Q: The target is a HEAT repeat domain-containing protein from an unclassified Streptomyces, possibly just one domain of it.

Target sequence: MRDGDLLPEITRALLSLAEAPDADVRGEAAAALAGSPDRTPAVADALAVLLGEDNQLVRLEAAYGLALRDDPRTAEAIERVGPLGDGFEHDPRVDGLWRWRWRNGNSPGE

Starting minibinder: MSREESAARLILVLARIRYPDLLEEVARIARERGESLEEVAAEILEEVGGRRAVRLLRGEASREEFREWLRRYRRRRRR

Predicted complex (target, then binder):
Amino acid sequence: MRDGDLLPEITRALLSLAEAPDADVRGEAAAALAGSPDRTPAVADALAVLLGEDNQLVRLEAAYGLALRDDPRTAEAIERVGPLGDGFEHDPRVDGLWRWRWRNGNSPGE
Amino acid sequence: MSREESAARLILVLARIRYPDLLEEVARIARERGESLEEVAAEILEEVGGRRAVRLLRGEASREEFREWLRRYRRRRRR
Repeated sequence: MRDGDLLPEITRALLSLAEAPDADVRGEAAAALAGSPDRTPAVADALAVLLGEDNQLVRLEAAYGLALRDDPRTAEAIERVGPLGDGFEHDPRVDGLWRWRWRNGNSPGE
Repeated sequence: MSREESAARLILVLARIRYPDLLEEVARIARERGESLEEVAAEILEEVGGRRAVRLLRGEASREEFREWLRRYRRRRRR
């Protein structure tokens, strides 16, 4: 038994919180899941569901988490974040999404 | 704030603040005792209590402060 591998327990708790009735809790869970080292499909799937949240910043977290995983849903995720105001020009999540889009929109053989 | 809500908040504080090793310690205790992560988080808050519990939920505790409280929790609940 691998006593040092506790990521599955942590992920299960975070996935549960991503479905909590309180939208603020779901948003905080989105941030935690996006930054999680867990690269399993369950986390990516949860981030994709969180693209449906009313709060644009939560959608941004989810999209960023998908981009970090190079998930094929990232292009759609960027669309679902929607237009961001001028206050986001220095946001590292926005910068990360733009870098991802540049890599995937400018690939010569792809 | 209910017991369950407080536990959820502590888990999220640990996950979002740069203490993932401490969240892993909490998860290890939960596994050792056959308890959920949420149950151990609630027990930690109950052992700390008062203003210190409020500081934990606000993310105002240092890494070393949280680690010390975790050690105290383990000593008091080790049976």

A: All structures and outcomes here are computed, not measured, with each effect coming from a comparison of predicted interfaces.

Q: With the starting binder as the template, what does p.Ile11Val + p.Val13Arg + p.Glu38Gln do? Ile11 rests on target Leu17, Glu38 grazes target Ala13, and Val13 has no stable contact.

A: The mutant is far less likely to bind, by the model, which cannot place it reliably. No contacts are available to separate the swaps.

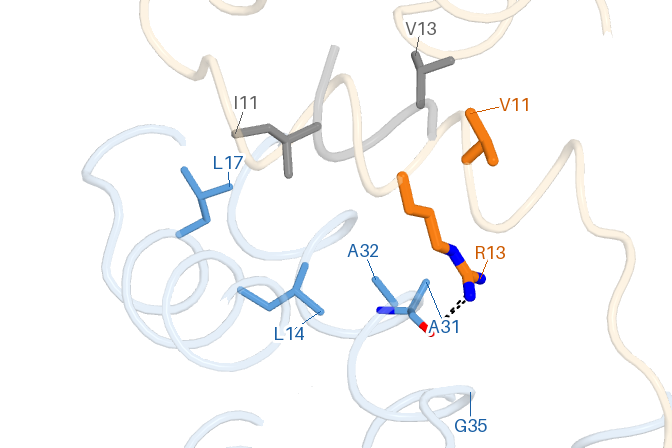
Binder swaps p.Val13Arg and p.Ile11Val near target Leu14, Leu17 and Ala32, with old side chains gray, new ones orange and target residues blue. Dashes in these pictures mark polar contacts in a single prediction; the text follows the consensus of the predictions, so the two can differ.

Q: What about p.Leu12Tyr + p.Ala15Gly + p.Glu24Gln? Leu12 nestles against target Leu17, Glu28 and Ala29. Ala15 brushes target Leu14 and Ala32, and Glu24 target Leu6 and Ile10.

A: It is far inferior by the score, with no dependable placement. Tyrosine may crowd Leu12's site, and glycine may loosen the first helix.

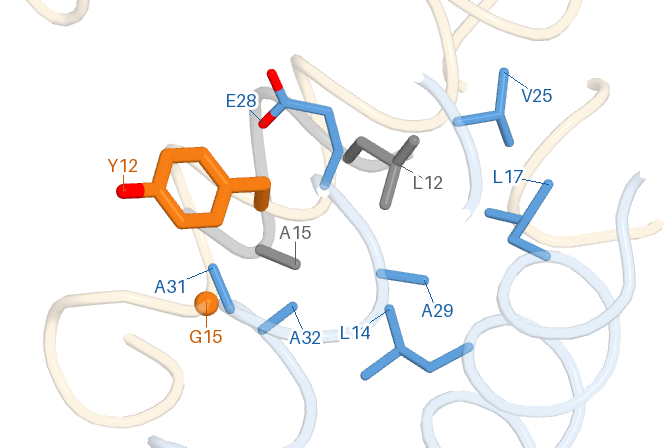
Swaps p.Leu12Tyr and p.Ala15Gly near target Leu17, Glu28 and Ala29.

Q: And p.Arg18Gly + p.Leu37Val? Arg18 is in a loop without a lasting target contact, while Leu37, in the third helix, leans on target Ala13.

A: By the model, this mutant is more likely to bind, and it becomes the template. Val37 meets target Glu9 as well as Ala13, and binder Leu12 adds target Val25. A shorter side chain may let the helices settle closer, though Gly18, still without a contact, could contribute through loop shape.

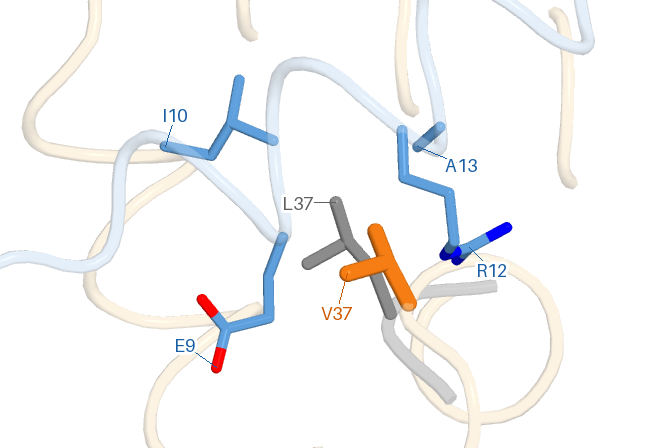
Swap p.Leu37Val near target Glu9, Ile10 and Ala13.

Q: How does p.Ser6Ala + p.Val37Leu + p.Glu38Gln compare? Ser6 has no regular partner, and Val37 touches target Glu9 and Ala13. Glu38 now lies on target Ala13 and forms a salt bridge with target Arg12.

A: It is inferior by the score. Leu37 keeps only target Ala13, Gln38 gives up the bridge, and binder Glu24 slips off target Ile10. A looser fit is a plausible cause.

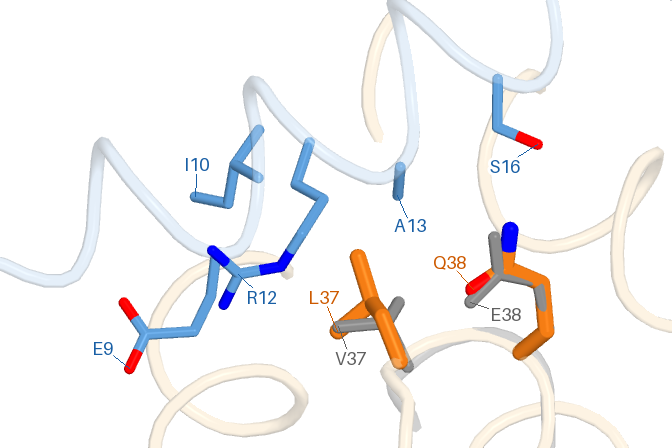
Swaps p.Val37Leu and p.Glu38Gln near target Glu9, Arg12 and Ala13.

Q: What comes of p.Ala15Val + p.Glu24Gln + p.Arg28Glu? Ala15 grazes target Ala32. In the second helix, Glu24 covers target Leu6 and Ile10, and Arg28 also meets that leucine.

A: The model makes binding much less likely. Val15 presses on target Ala32, but Gln24 and Glu28 disengage. Binder Arg31 loses its hydrogen bond to the backbone of target Asp5, and Leu12 leaves target Val25. A new negative charge probably suits this acidic stretch poorly.

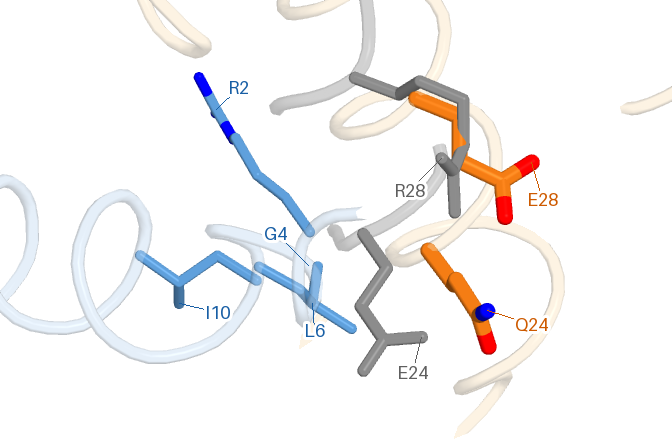
Swaps p.Glu24Gln and p.Arg28Glu near target Leu6 and Ile10.

Q: And p.Ala15Phe + p.Arg16Met + p.Arg31Leu? Ala15 skims target Ala32, and Arg16 pairs with target Glu28. Arg31 engages the target through the Asp5 backbone, Leu6 and a salt bridge to Glu9.

A: By the score, it is far inferior. Phe15 reaches target Ile10, Leu14, Ala32 and Ser36, Met16 meets target Ala31 and Ala32, and binder Arg9 picks up target Glu28. However, Leu31 only brushes target Leu6, and Leu12 loses target Val25. The added nonpolar contact apparently cannot replace the lost polar links.

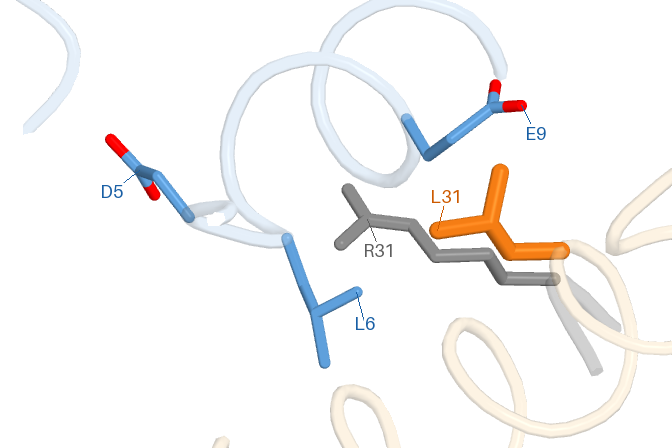
Swap p.Arg31Leu near target Asp5, Leu6 and Glu9.

Q: What happens with p.Ser6Arg + p.Pro20Met + p.Glu38Gln? Ser6 and Pro20 lack stable contacts, and Glu38 touches target Arg12 and Ala13.

A: This one is superior by the score and takes over as the template. Met20 reaches target Ile10, Gln38 keeps target Ala13 without the salt bridge, and Arg6 finds no partner. Methionine's nonpolar contact may help, as may a more positive charge facing an acidic target. The bridge to target Arg12 seems dispensable.

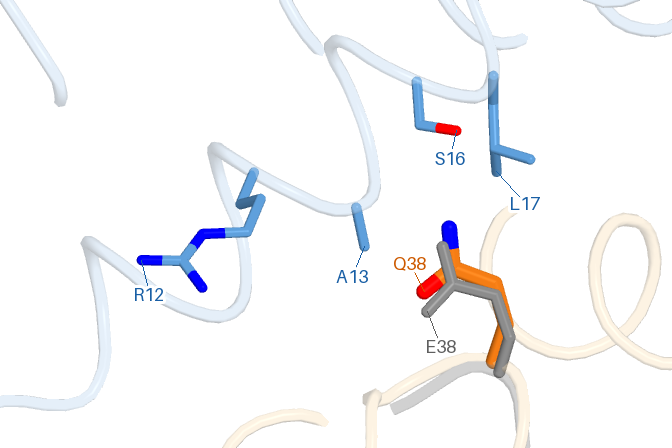
Swap p.Glu38Gln near target Arg12, Ala13 and Ser16.

Q: What about p.Arg9Leu + p.Glu46Asp + p.Ala61Val? None of these residues consistently touches the target in this template.

A: The mutant is much less likely to bind, by the model. The new side chains make no stable contacts either, and binder Leu12 loses target Val25. The contacts do little to explain so large a drop.

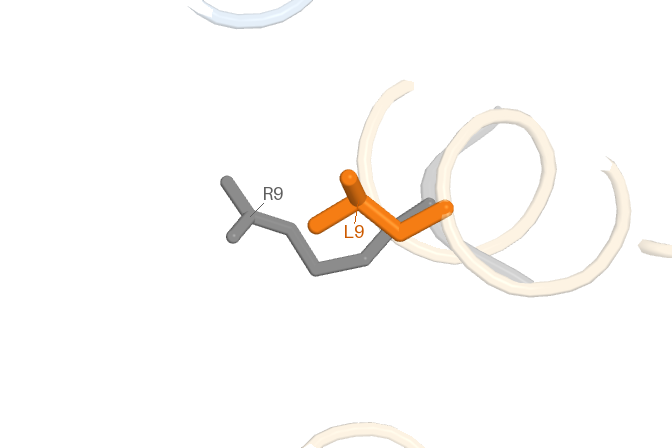
Swap p.Arg9Leu, with no target residue close enough to draw.

Q: And p.Met20Leu + p.Leu23Ile + p.Val37Ala? Met20 and Leu23 sit against target Ile10, and Val37 against target Glu9 and Ala13.

A: It comes out far inferior by the score, without a trustworthy arrangement. The swaps are chemically mild, but together they may spoil the fit around target Ile10.

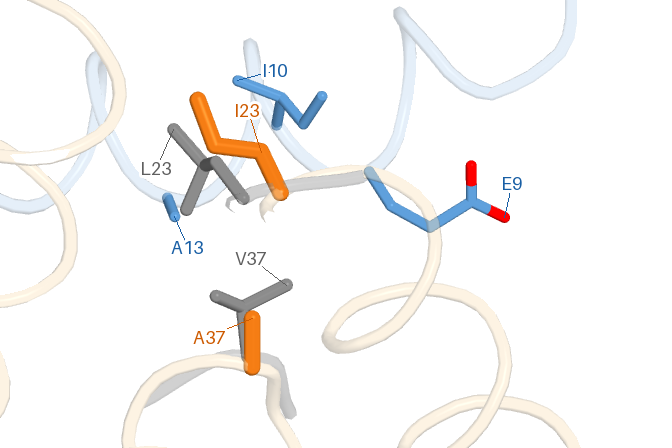
Swaps p.Val37Ala and p.Leu23Ile near target Glu9, Ile10 and Ala13.

Q: How does p.Glu24Asp + p.Gln38Arg fare? Glu24 now only skims target Leu6 and Ile10, and Gln38 rests on target Ala13.

A: Binding is far less likely, by the model. Asp24 forms a salt bridge with target Arg2 and Arg38 a hydrogen bond with target Ser16, while binder Arg31 comes off target Leu6. The new polar links may come at the expense of close packing.

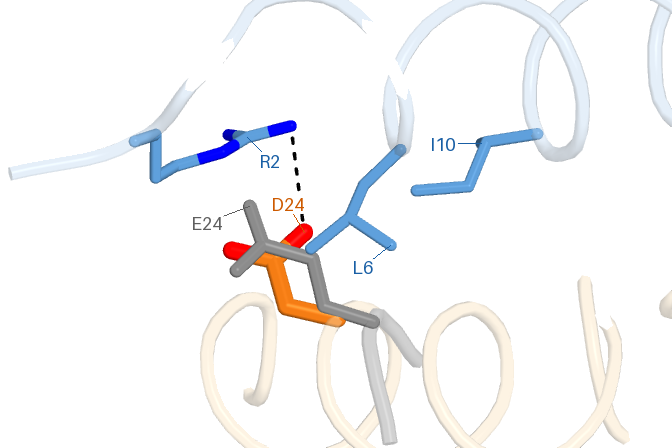
Swap p.Glu24Asp near target Arg2, Leu6 and Ile10.

Q: What of p.Leu12Arg + p.Arg28Met + p.Val37His? Leu12 fits among target Leu17, Val25, Glu28 and Ala29. Arg28 meets target Leu6, and Val37 target Glu9 and Ala13.

A: The score marks it as far inferior, and its position is uncertain. Burying a charge in Leu12's largely nonpolar site could be costly, but all the interface helices change at once.

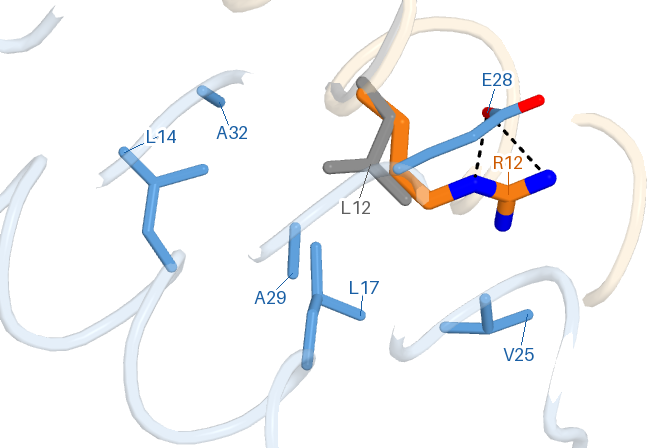
Swap p.Leu12Arg near target Leu17, Val25, Glu28 and Ala29.

Q: And p.Ala8Phe + p.Leu12Ser + p.Gln38Trp? Ala8 and Leu12 share target Leu17, and Gln38 lies on target Ala13.

A: The model finds it far less likely to bind and settles on no convincing complex. Serine probably leaves Leu12's site underfilled, while the aromatic rings may be too bulky.

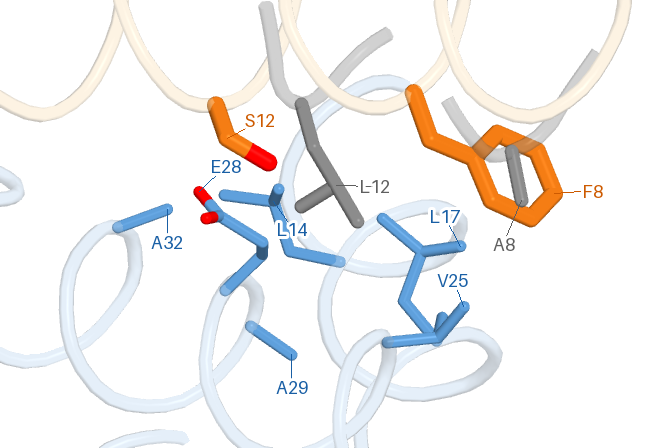
Swaps p.Leu12Ser and p.Ala8Phe near target Leu17, Val25 and Ala29.

Q: What does p.Ile44Leu + p.Glu47Thr + p.Trp69His do? Ile44 and Glu47 belong to the third helix and Trp69 to the fifth, all without regular target contacts.

A: It is more likely to bind, by the model, and becomes the template. The new residues also stay off the target, but binder Arg9 gains a salt bridge with target Asp22. Any benefit is presumably indirect, perhaps through how the binder's helices fit together.

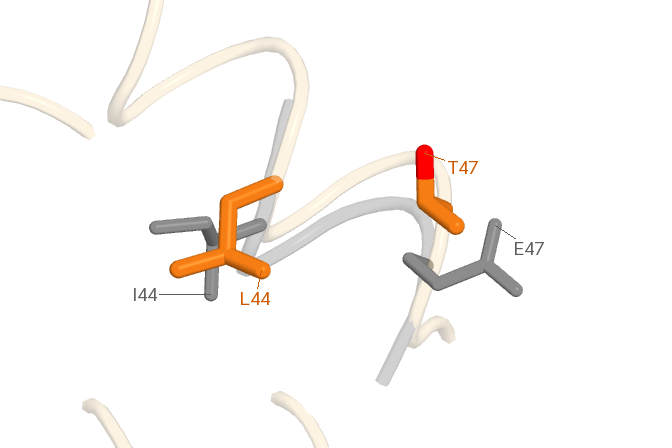
Swaps p.Ile44Leu and p.Glu47Thr, with no target residue close enough to draw.

Q: And p.Arg9Leu + p.Val13Arg? Arg9 now bridges target Asp22 and Glu28, while Val13 has no stable partner.

A: The result is far inferior by the score. Neither new residue holds on to the target. Leucine cannot pair with those acids, and an arginine one helical turn away does not appear to stand in.

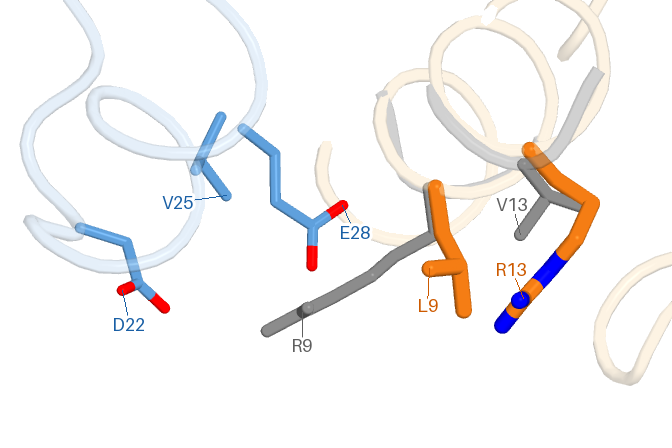
Swaps p.Arg9Leu and p.Val13Arg near target Asp22, Val25 and Glu28.

Q: What about p.Glu5Ile + p.Ile11Val + p.Ala61Val? Glu5 sits near the like-charged target Asp22, Ile11 touches target Leu17, and Ala61 is in a loop without target contacts.

A: By the model, it is less likely to bind. Ile5 removes the like-charge pairing and Val11 keeps target Leu17, but binder Arg9 loses target Asp22 and Arg31 loses target Leu6. Those losses may outweigh any relief from repulsion.

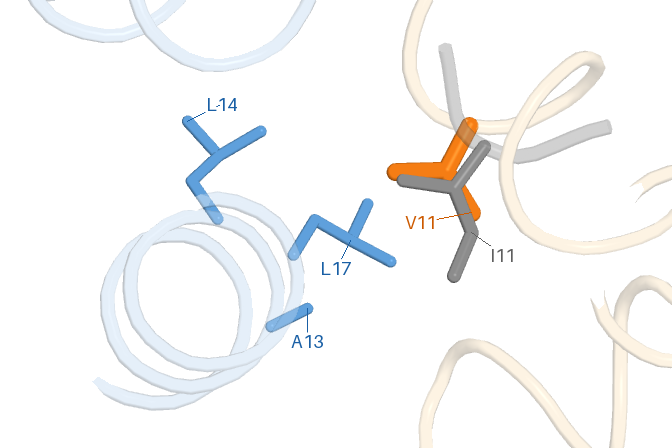
Swap p.Ile11Val near target Ala13, Leu14 and Leu17.

Q: How about p.Met20Ile + p.Arg31Pro? Met20 now just grazes target Ile10. Arg31 bridges target Asp3 and Glu9, bonds to the target's Asp5 backbone and lies along target Leu6.

A: This mutant is far inferior by the score. Ile20 merely brushes target Leu6, and Pro31 target Glu9. Binder Arg9 loses target Asp22, and Gln38 loses the template's hydrogen bond to target Ser16. Proline removes the charge and may also distort the second helix.

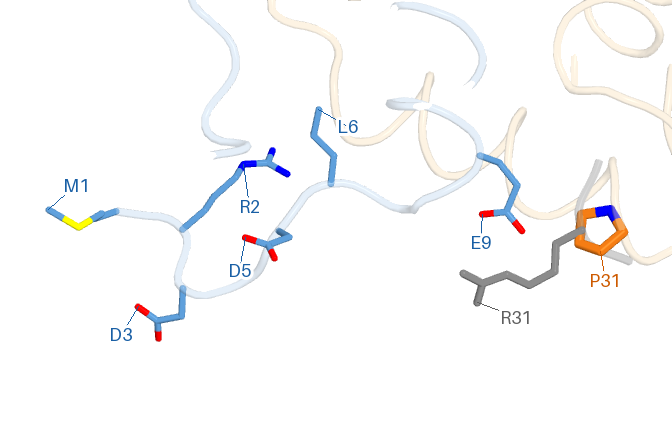
Swap p.Arg31Pro near target Asp3, Asp5, Leu6 and Glu9.

Q: And p.Arg31Gly + p.Val37Ile? Arg31 holds target Asp3, Asp5, Leu6 and Glu9, and Val37 meets target Glu9 and Ala13.

A: The model rates binding as much less likely. Ile37 and binder Met20 and Glu24 all gain packing against target Ile10, but Gly31 holds nothing and Gln38 loses target Ser16. Again, extra packing does not seem to replace the arginine.

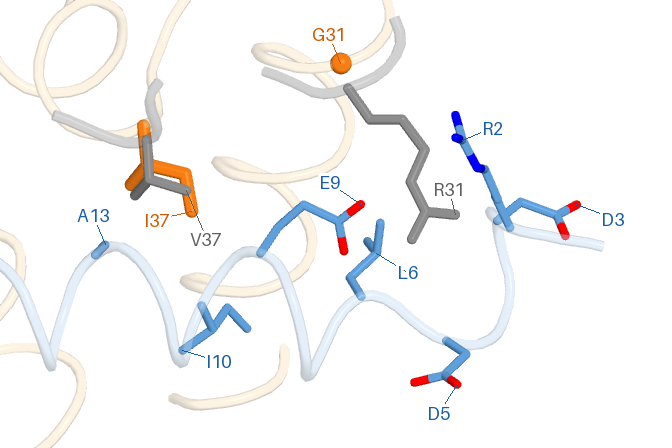
Swaps p.Arg31Gly and p.Val37Ile near target Asp3, Glu9 and Ile10.

Q: What follows from p.Arg9Leu + p.Ser36Thr + p.Glu46Asp? Arg9 pairs with target Asp22 and Glu28, while the others have no lasting contacts.

A: By the score, it is far inferior, and none of the new residues engages the target. Arg9 is the main suspect, as every mutant replacing it drops sharply. That holds even where it has no stable bridge, so its charge may also act at longer range.

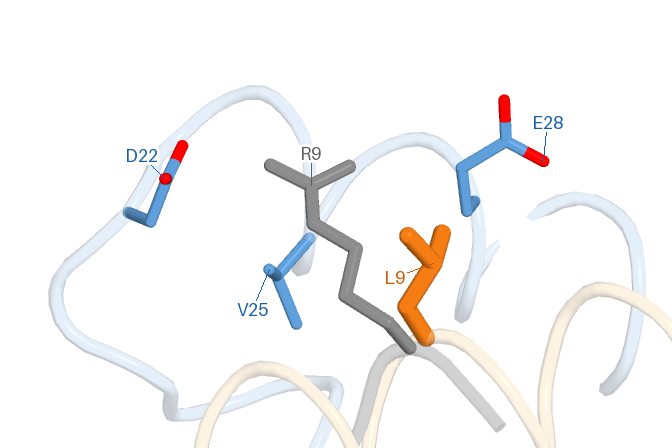
Swap p.Arg9Leu near target Asp22, Val25 and Glu28.

Q: And p.Arg28Asn + p.Arg31Leu + p.Gln38Leu? Arg28 touches target Leu6 and bonds to the backbone of target Asp3. Arg31 spans target Asp3, Asp5, Leu6 and Glu9, and Gln38 meets target Ala13 and Ser16.

A: It is far less likely to bind, by the model. Asn28 and binder Ala27 lie against target Leu6, Leu31 against target Glu9, and Leu38 against target Ala13 and Leu17. The old residues' hydrogen bonds and salt bridges are gone, which probably explains the drop.

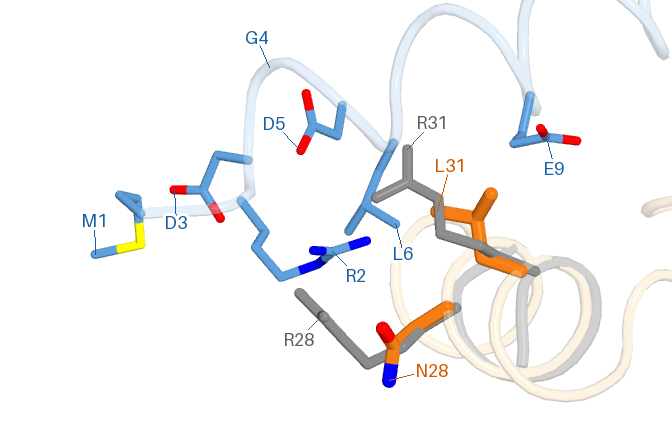
Swaps p.Arg31Leu and p.Arg28Asn near target Asp3, Asp5, Leu6 and Glu9.

Q: Which design is best overall?

A: The template carrying p.Ser6Arg + p.Arg18Gly + p.Pro20Met + p.Leu37Val + p.Glu38Gln + p.Ile44Leu + p.Glu47Thr + p.Trp69His. It is far superior to the start by the score, with a confidently predicted interface.

Final minibinder: MSREERAARLILVLARIGYMDLLEEVARIARERGESVQEVAAELLETVGGRRAVRLLRGEASREEFREHLRRYRRRRRR

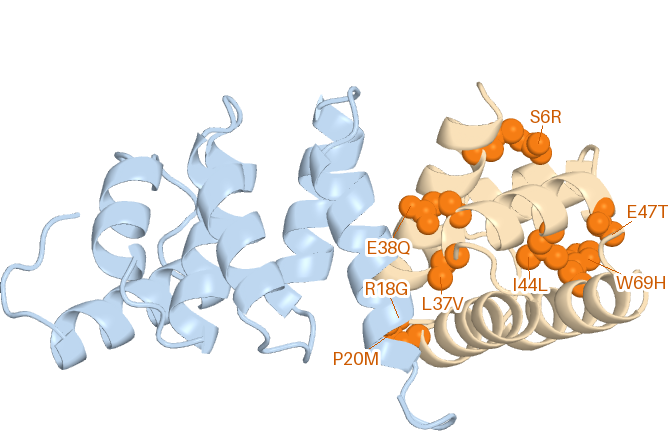
The final complex, with the target pale blue, the binder pale orange and side chains that differ from the start as orange spheres.

Q: What does this target want from a binder?

A: The predictions favor a snug nonpolar center flanked by positive charges, although no swap appears alone, so each preference is an inference. Binder Leu12 fills the site formed by target Leu17, Val25, Glu28 and Ala29, supported by Ala8 and Ile11 on target Leu17. Binder Leu23 and Ala27 cover target Ile10. A compact valine suits binder position 37, over target Glu9 and Ala13, and glutamine at 38 reaches target Ser16.

On the flanks, the model favors arginine at binder position 9 for target Asp22 and Glu28, and at 28 and 31 for the acidic stretch from target Asp3 to Glu9, where their long side chains also cover target Leu6. The predictions argue against aromatic, charged or small polar replacements for binder Leu12, and against trading those arginines for extra nonpolar contact.